# Editing a minibinder against a Chitinophagaceae gliding motility protein

Target: MKKLYVSGALLLATFFSFAQQRDPKAKAILDEVSTKFKTYQTVSANFAYSIQNAQGKVLSKKSGTVNMKGQKFNISFGNNKIISDGTTIWNYDPSSKEVTVNTANKSESTITPQKLFTDFYNKDFMYVMGNDSKIGSKTVTNIIMQPIDKNKPFSRLYLAIDKAAKTVVGTTVVEKGGNRYVYMISSLKPNVPMPDTQFTFDKAKYPGVEVVDLR

Starting binder: EDFFFDFGSGGSFALFILLSLFFLAPPREYSEKYSENGDNEEVAEELIEVFWKRMVDFLQEFMR

The predicted pose of the binder on its target:
């Protein structure tokens, strides 16, 4: 049995080397997604966030919409809304029927979302190609990501990517206990015309809303 | 070092995707509460509200 002990040690060493690998195919896809971020002038999409148990049963789910044009955004999540025209941010809380108003930070940045995304997968994760899967009728390519920092509360992250569109369409975080946190994007419509009027809070649509101006 | 976000042609949507990547897993205290309560739907709803609050806080703080 002493021979098996030595062989076991060699197998463990090779397992650690594999776990630190960054799959060149997955890297090429991530780089393409990162480059695609530059092409969007407007984006309209639906999204959903869900909590699932280890067996994949959905225990709670909430949906929203995102509309973005440059620095402007209108994001809903259930009846919650956060809206910005690039100068002002409105945060509507339906439970209190209040809208909080803040000044948006007007900054010129040399850091882009492309750079943030590239730094995300180049510095903090190992990754390999996963299997293709389905989201509705759409076939997606999955990338399996494992955090380099083993103190993270999750064991792995799955990125679901539409290879034709070069975009992330879903993210699943698997917690160490097996619980799953799932974020899904649907009805993605890049570069559609968007009037600027949707990026301000229209008080007339919210009778009785209380304005809390923190500017 | 001055850091400014460039939201150019695709910045806002890419930022929204990046936020989901960073905030999808709840803080430890909330994930422990969910695990201790064994698939409780009410606790799961609380986790969803935590996700939204972290998204809002980030948008207000980084855009501020």
């Amino acid at each position: 049995m002493k021979k098996l002990y030595v062989s076991g040690a060699l197998l463990l060493a090779t397992f650690f080397s594999f776990a630190q690998q960054r799959d060149p195919k997955a890297k090429a896809i991530l780089d393409e997604v990162s480059t695609k971020f530059k092409t969007y002038q407007t984006v309209s999409a639906n999204f959903a966030y869900s909590i699932q148990n280890a067996q994949g049963k959905v225990l709670s789910k909430k949906s929203g919409t995102v509309n973005m044009k440059g620095q402007k955004f209108n994001i809903s999540f259930g009846n919650n809304k956060i809206i910005s025209d690039g100068t002002t941010i409105w945060n509507y809380d339906p439970s209190s029927k209040e809208v909080t108003v803040n000044t948006a930070n007007k900054s010129e940045s040399t850091i882009t979302p492309q750079k943030l995304f590239t730094d995300f997968y180049n510095k903090d994760f190992m990754y390999v190609m996963g299997n293709d899967s389905k989201i509705g009728s759409k076939t997606v390519t999955n990338i399996i990501m494992q955090p380099i920092d083993k103190n993270k509360p999750f064991s792995r992250l799955y990125l679901a990517i539409d290879k034709a569109a070069k975009t992330v369409v879903g993210t699943t975080v698997v917690e160490k206990g097996g619980n799953r946190y799932v974020y899904m994007i649907s009805s993605l419509k890049p570069n559609v015309p968007m009037p600027d009027t949707q990026f301000t809070f229209d008080k007339a649509k919210y009778p009785g809303v209380e304005v809390v101006d923190l500017r | 070092e001055d850091f400014f976000f460039d939201f150019g042609s695709g910045g806002s949507f890419a930022l929204f995707i990046l936020l989901s990547l960073f905030f999808l897993a709840p803080p430890r205290e909330y994930s422990e509460k969910y695990s201790e309560n064994g698939d409780n739907e009410e606790v799961a709803e609380e986790l969803i509200e935590v996700f939204w609050k972290r998204m809002v806080d980030f948008l207000q703080e980084f855009m501020r």

All structures here are computed, and every binding outcome is a prediction from a modeled interface, not a measurement.

## Step 1

What's the binding verdict on A44V+F51P? In the parent sequence (the best design so far, replaced only when bettered), helix 3 rests Ala44 on the target's Ile51 and Leu59, and Phe51 on its Tyr49, Phe77 and Tyr183.

Prediction: Unfavorable, with much weaker binding. No reliable complex emerges. Proline probably distorts the helix, though valine may also crowd the interface.

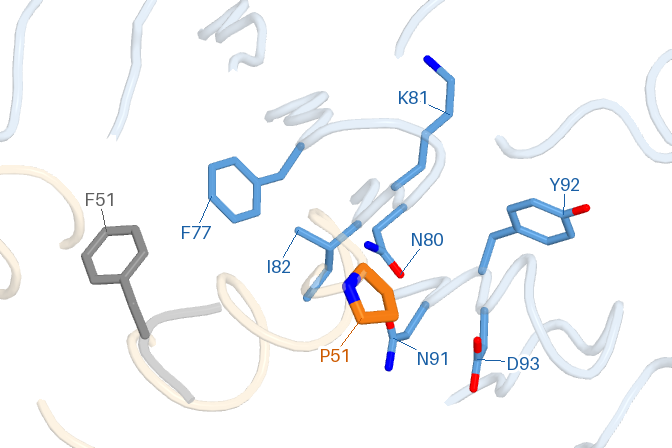
F51P overlaid on the parent pose near target Phe77 and Ile82, with old side chains gray, new ones orange and target residues blue. These views use one predicted model apiece and draw its polar contacts as dashes; the text follows the consensus of the predictions, so the two can differ.

## Step 2

Would F5M+R64E disrupt binding? Loop residue Phe5 touches the target's Leu116, and the terminal Arg64 makes a backbone hydrogen bond to its Asn105.

Prediction: No, binding looks undisturbed. Met5 keeps the Leu116 contact while Glu64 lets go, suggesting that the terminal bond matters little.

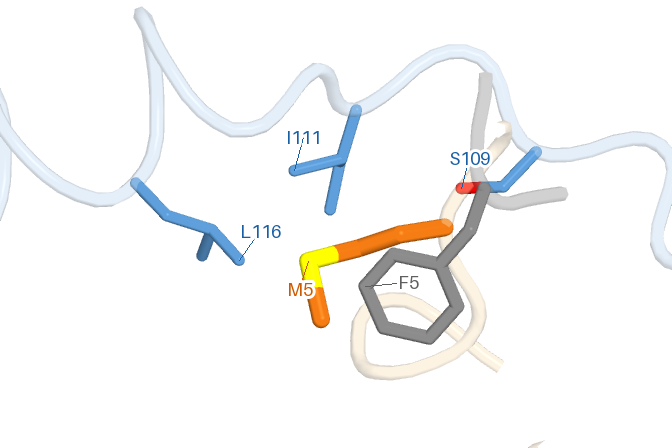
F5M near target Ser109, Ile111 and Leu116.

## Step 3

Is S20N+L21V an upgrade? In helix 1, Ser20 meets the target's Tyr183, and Leu21 its Phe117, Phe120 and Thr171.

Prediction: No, more of a sidegrade. Asn20 holds Tyr183 and Val21 retains only Phe120, so leucine's longer reach seems dispensable.

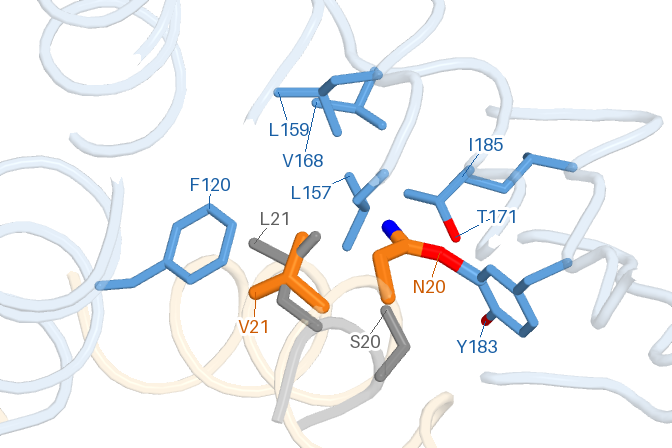
S20N+L21V near target Phe120, Thr171 and Tyr183.

## Step 4

Does F13E+L18M+E45K+E49P disrupt association? In helix 1, Phe13 contacts the target's Tyr40, Val43 and Leu188, and Leu18 its Pro113, Leu116 and Phe117. In helix 3, Glu45 grazes target Ser60 and Glu49 forms a salt bridge with Lys62.

Prediction: Yes, association is severely disrupted. The model finds no convincing placement. A charge in a hydrophobic site and a helix-breaking proline are both plausible causes.

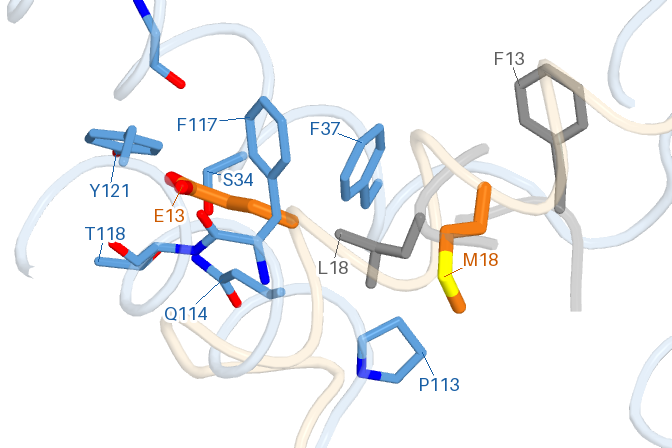
F13E+L18M overlaid on the parent pose near target Phe37, Pro113 and Phe117.

## Step 5

What's the binding verdict on F5Y+L21V+F22M+W52S? Phe5 touches the target's Leu116, while Leu21 and Phe22 share its Phe120. Helix 3's Trp52 spans target Ile75, Phe77 and Asn80 through Ile82.

Prediction: Unfavorable, with much weaker binding. The binder shifts, Tyr5 and Met22 disengage, and Ser52 keeps only Phe77 while hydrogen-bonding to target Lys62. Since L21V was tolerated earlier, the lost aromatic packing is a likelier cause.

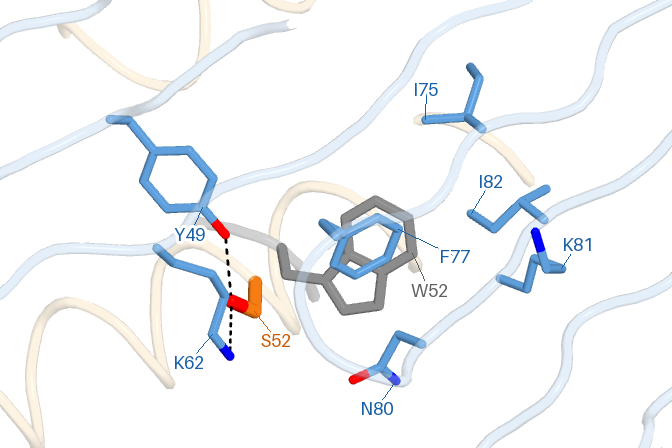
W52S near target Lys62, Ile75, Phe77 and Ile82.

## Step 6

Would L15M+F51W+Q60R+R64Q disrupt binding? Helix 1's Leu15 touches the target's Pro113, Phe51 sits among its aromatics, Gln60 brushes its Ile89, and Arg64 bonds to its Asn105.

Prediction: No, binding looks undisturbed. Met15 moves to target Phe37 and Tyr40, Arg60 settles on Ile89, and Gln64 makes only glancing contact. Trp51 keeps Tyr49 and Phe77, so another aromatic apparently serves here.

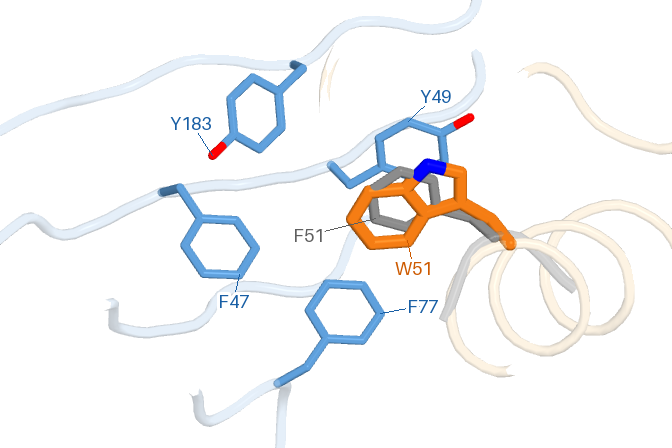
F51W near target Tyr49, Phe77 and Tyr183.

## Step 7

Is S9L+L21E an upgrade? Helix 1's Ser9 has no stable partner, while Leu21 lies against the target's Phe117, Phe120 and Thr171.

Prediction: No, more of a sidegrade. In a shifted pose, Leu9 reaches target Met68 and its surroundings, and Glu21 lies along Phe120 and Phe125. Gains and losses may cancel.

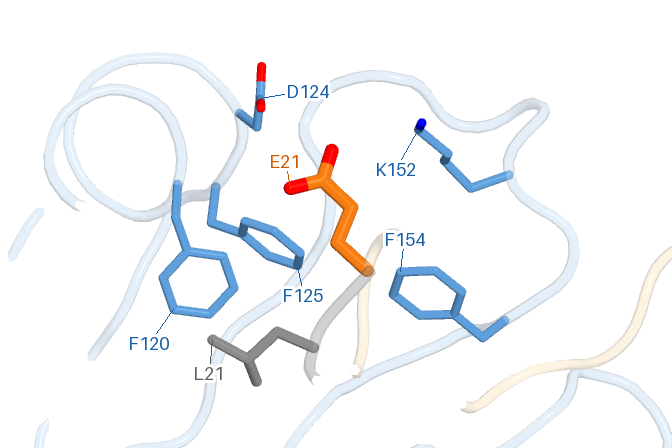
L21E near target Phe120 and Phe125, with the old binder overlaid on the new pose.

## Step 8

Does A14L+S35R+F62Y+M63F disrupt association? Helix 1's Ala14 touches the target's Phe37 and Pro113, and helix 2's Ser35 hydrogen-bonds to its Asn179. Ending helix 3, Phe62 skims target Asn105, while Met63 contacts Phe73 and Ile89 and bonds to Asn105, backbone to backbone.

Prediction: No, association is promoted, and this becomes the parent sequence. Leu14 extends to target Gln114 and Phe117. Tyr62 lies against Thr110, Ile111 and Leu116 and hydrogen-bonds to Ile111's backbone. Phe63 keeps Phe73 and the Asn105 bond, while Arg35 makes little contact. Fuller packing and the new hydrogen bond probably help, but no edit is isolated.

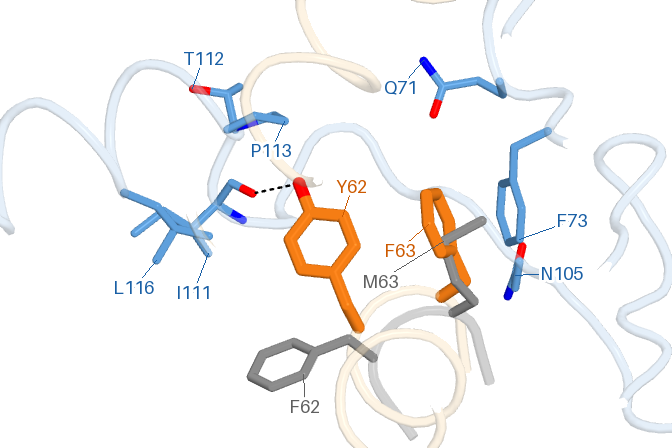
F62Y+M63F near target Phe73, Asn105, Ile111 and Leu116.

## Step 9

What's the binding verdict on L24Q+A44Y+L59R+Q60N? Helix 1's Leu24 covers the target's strands around Tyr49, Thr171 and Tyr183. In helix 3, Ala44 meets target Ile51 and Leu59, binder Leu59 meets Ile82, and Gln60 is peripheral.

Prediction: Unfavorable, with much weaker binding. No dependable pose results. Tyrosine may overfill alanine's space, and arginine may suit the hydrophobic Ile82 poorly.

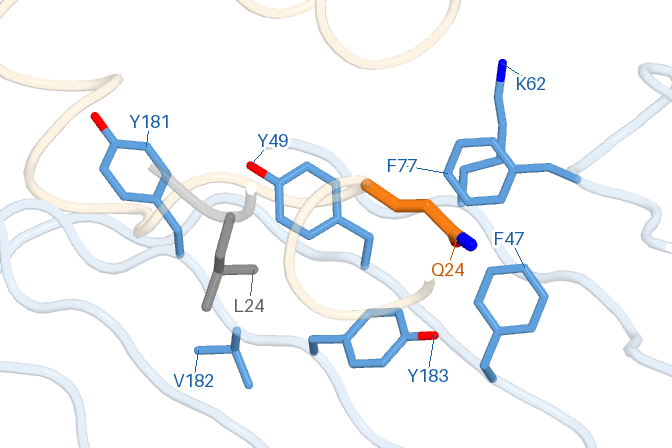
L24Q overlaid on the parent pose near target Tyr49, Tyr181 and Tyr183.

## Step 10

Would R28A+F63V disrupt binding? Helix 2's Arg28 hydrogen-bonds to the backbone of the target's Asn151, and Phe63 engages its Phe73 and Asn105.

Prediction: Yes, binding is disrupted. Ala28 loses its partner and Val63 only grazes Phe73 and Asn105. Both side chains may be too short.

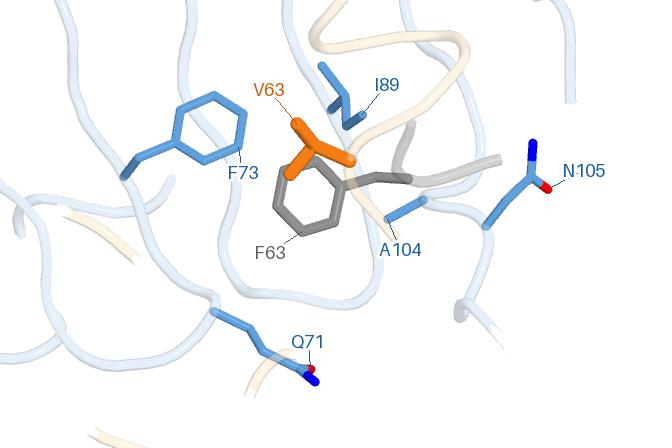
F63V near target Phe73 and Asn105.

## Step 11

Is F5L+R28A+E45H+F51Q an upgrade? Phe5 now makes a backbone bond to the target's Gln71. Arg28 bonds to its Asn151, Glu45 brushes its Ser60, and Phe51 meets its Tyr49, Phe77 and Tyr183.

Prediction: No, a downgrade. Leu5 and Ala28 detach, and His45 stays marginal. Gln51 hydrogen-bonds to Tyr49 but abandons the other rings, probably a poor trade.

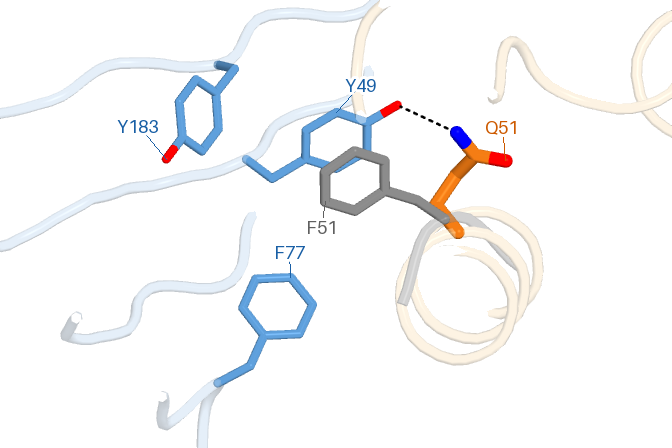
F51Q near target Tyr49, Phe77 and Tyr183.

## Step 12

Does G10A+F13V+L15F+F22W disrupt association? Along helix 1, Gly10 bonds to the backbone of the target's Phe37, Phe13 fills a pocket including its Val43, Met68 and Leu188, Leu15 touches its Pro113, and Phe22 its Phe120.

Prediction: Yes, association is disrupted. Ala10, Phe15 and Trp22 all add contacts, but Val13 reaches only target Phe37 and Val43. The underfilled pocket may outweigh those gains.

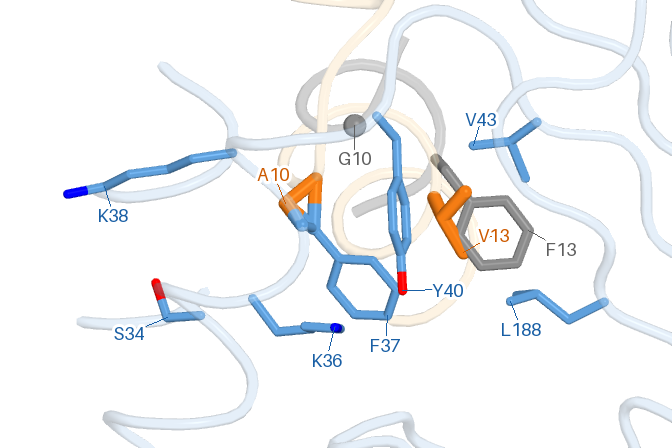
G10A+F13V near target Phe37, Lys38, Val43 and Leu188.

## Step 13

What's the binding verdict on F5Y+L21F+F22E+F51L? Phe5 bonds to the target's Gln71, Leu21 and Phe22 cover its Phe120 patch, and Phe51 sits in its aromatic cluster.

Prediction: Unfavorable, with weaker binding. The binder repositions, taking Tyr5 to target Lys106 and Phe21 to Phe154. Glu22 loses contact and Leu51 keeps only Tyr49. Thinner coverage of both aromatic patches is a likely cost.

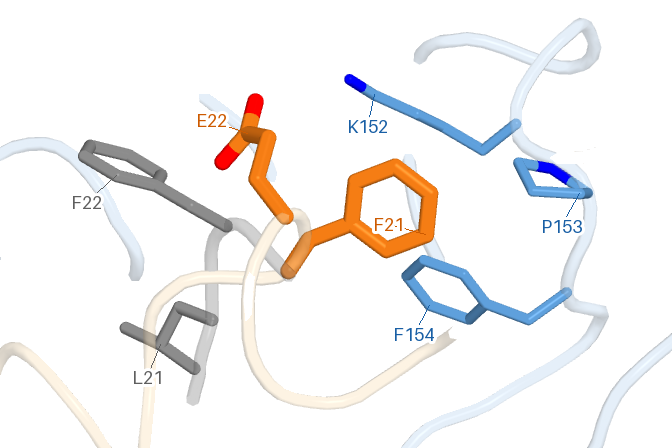
L21F+F22E near target Pro153 and Phe154, with the old binder overlaid on the new pose.

## Step 14

Would S9Y+R28Y disrupt binding? Ser9 now hydrogen-bonds to the target's backbone at Gln41 and Gly70, and Arg28 does so at Asn151.

Prediction: Yes, binding is disrupted. Tyr9 touches Gln41 and Gly70 without those bonds, and Tyr28 finds no partner. Every variant lacking Arg28 fares worse, suggesting that it helps, though it never changes alone.

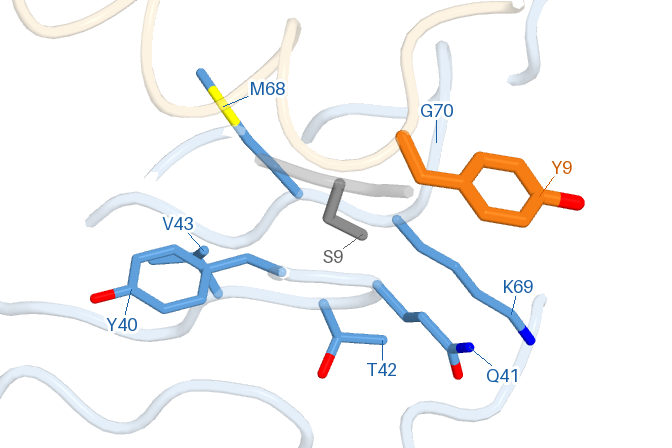
S9Y near target Gln41 and Gly70.

## Step 15

Is S12D+L24S an upgrade? Helix 1's Ser12 touches the target's Met68 and bonds to its Gly70 backbone. Leu24 makes a backbone bond to target Tyr49 and packs broadly around Thr171, Tyr181 and Tyr183.

Prediction: Yes, an upgrade, and the new parent sequence. Asp12 keeps only Met68. Ser24 retains the Tyr49 bond and exchanges its packing for a hydrogen bond to Thr171. That bond may help, but the contacts do not fully explain the gain.

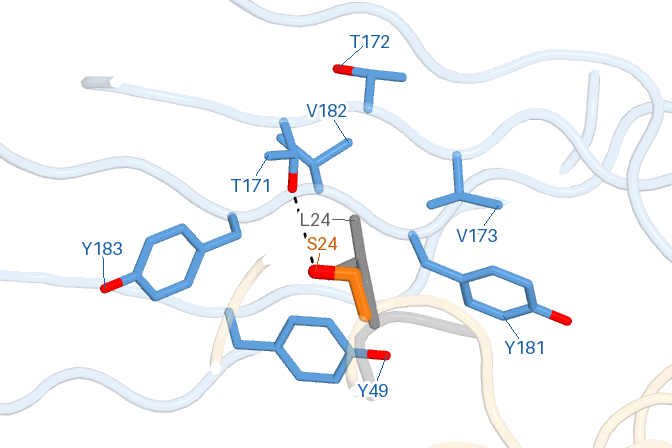
L24S near target Tyr49, Thr171 and Tyr183.

## Step 16

Does I17L+L21P+Y34I+F63L disrupt association? Helix 1's Ile17 touches the target's Val168 and Ile185, and Leu21 its Phe117 and Phe120. Helix 2's Tyr34 covers target Ile51, Leu59 and Asn179, and Phe63 meets Phe73.

Prediction: Yes, association is disrupted. Leu17 moves to target Phe47 and Pro21 to Tyr183, while Ile34 nearly disengages and Leu63 still holds Phe73. Proline may distort helix 1, as binder Phe13 loses much of its pocket in the altered pose.

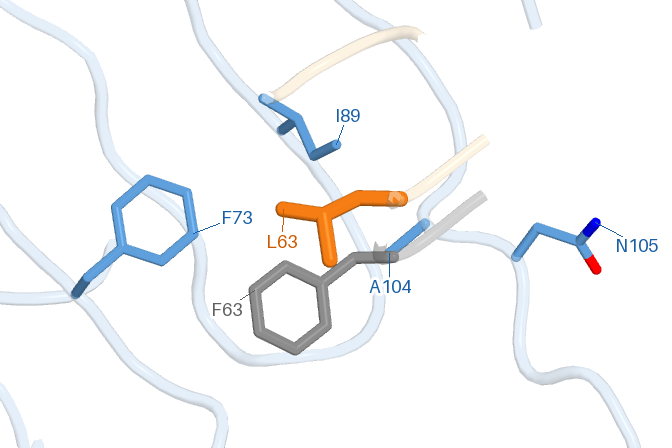
F63L near target Phe73, Ile89 and Asn105.

## Step 17

What's the binding verdict on G8N+L14Y+S20M+S24F? Along helix 1, Gly8 skims the target's Gly70, Leu14 meets its Phe37, Pro113 and Gln114, Ser20 touches its Tyr183, and Ser24 bonds to its Tyr49 and Thr171.

Prediction: Unfavorable, with much weaker binding. The pose changes, Tyr14 only brushes target Met68, and the other new residues lose contact. The added bulk probably unseats the helix.

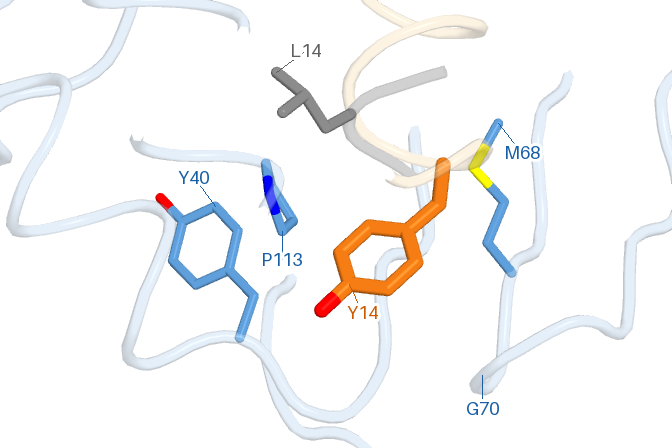
L14Y near target Met68 and Pro113, with the old binder overlaid on the new pose.

## Step 18

Would D12G+S24L disrupt binding? Asp12 rests on the target's Met68, and Ser24 bonds to its Tyr49 and Thr171.

Prediction: Yes, binding is disrupted. Gly12 scarcely reaches Met68, and Leu24 regains its broad packing but loses the Thr171 bond. This fits a preference for Ser24, although Asp12, or glycine's flexibility, could equally be responsible.

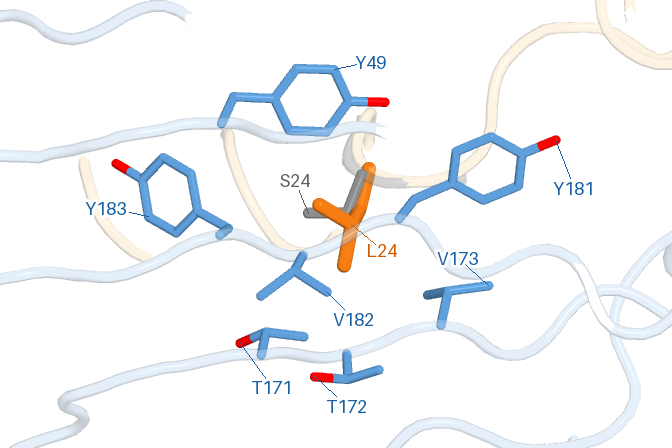
S24L near target Tyr49, Thr171 and Tyr183.

## What the predictions favor

The best design comes from step 15. It carries S12D+A14L+L24S+S35R+F62Y+M63F and is predicted to bind far better than the start, with a confidently modeled interface.

Final binder: EDFFFDFGSGGDFLLFILLSLFFSAPPREYSEKYRENGDNEEVAEELIEVFWKRMVDFLQEYFR

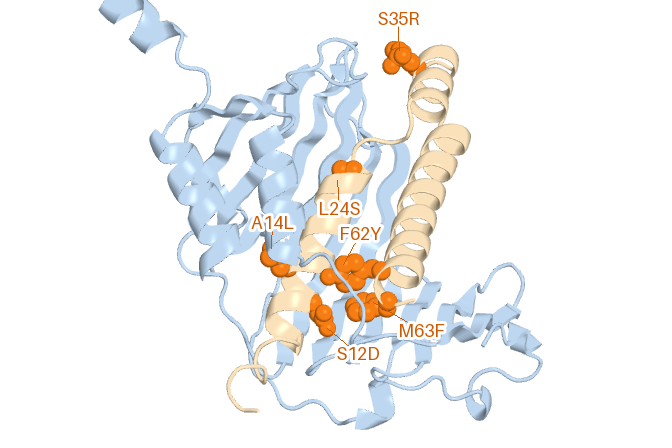
The final complex, with the target pale blue, the binder pale orange and side chains that differ from the start as orange spheres.

The predictions favor broad hydrophobic coverage by two helices. From binder helix 1, the target wants a large nonpolar residue at 13 for its Val43 and Met68 pocket, leucines at 14 and 18 beside its Pro113, and aromatics at 16 and 22 for its Phe47 and Phe120. From helix 3, it favors a small residue at 44, Ile48, aromatics at 51 and 52 around its Phe77, and Phe63 against its Phe73.

The favored polar contacts join binder Ser24 to target Thr171, Arg28 to the Asn151 backbone, and Tyr62 to the Ile111 backbone. Ser24 does best alongside Asp12, and Arg35 ends up in a salt bridge with target Glu175. Binder position 64 is permissive, and 21 can accept valine or glutamate.

Because edits come in groups, individual preferences remain inferences. The predictions argue against prolines within helices, shrinking or charging the aromatic anchors, and crowding the face of helix 1 that meets the target.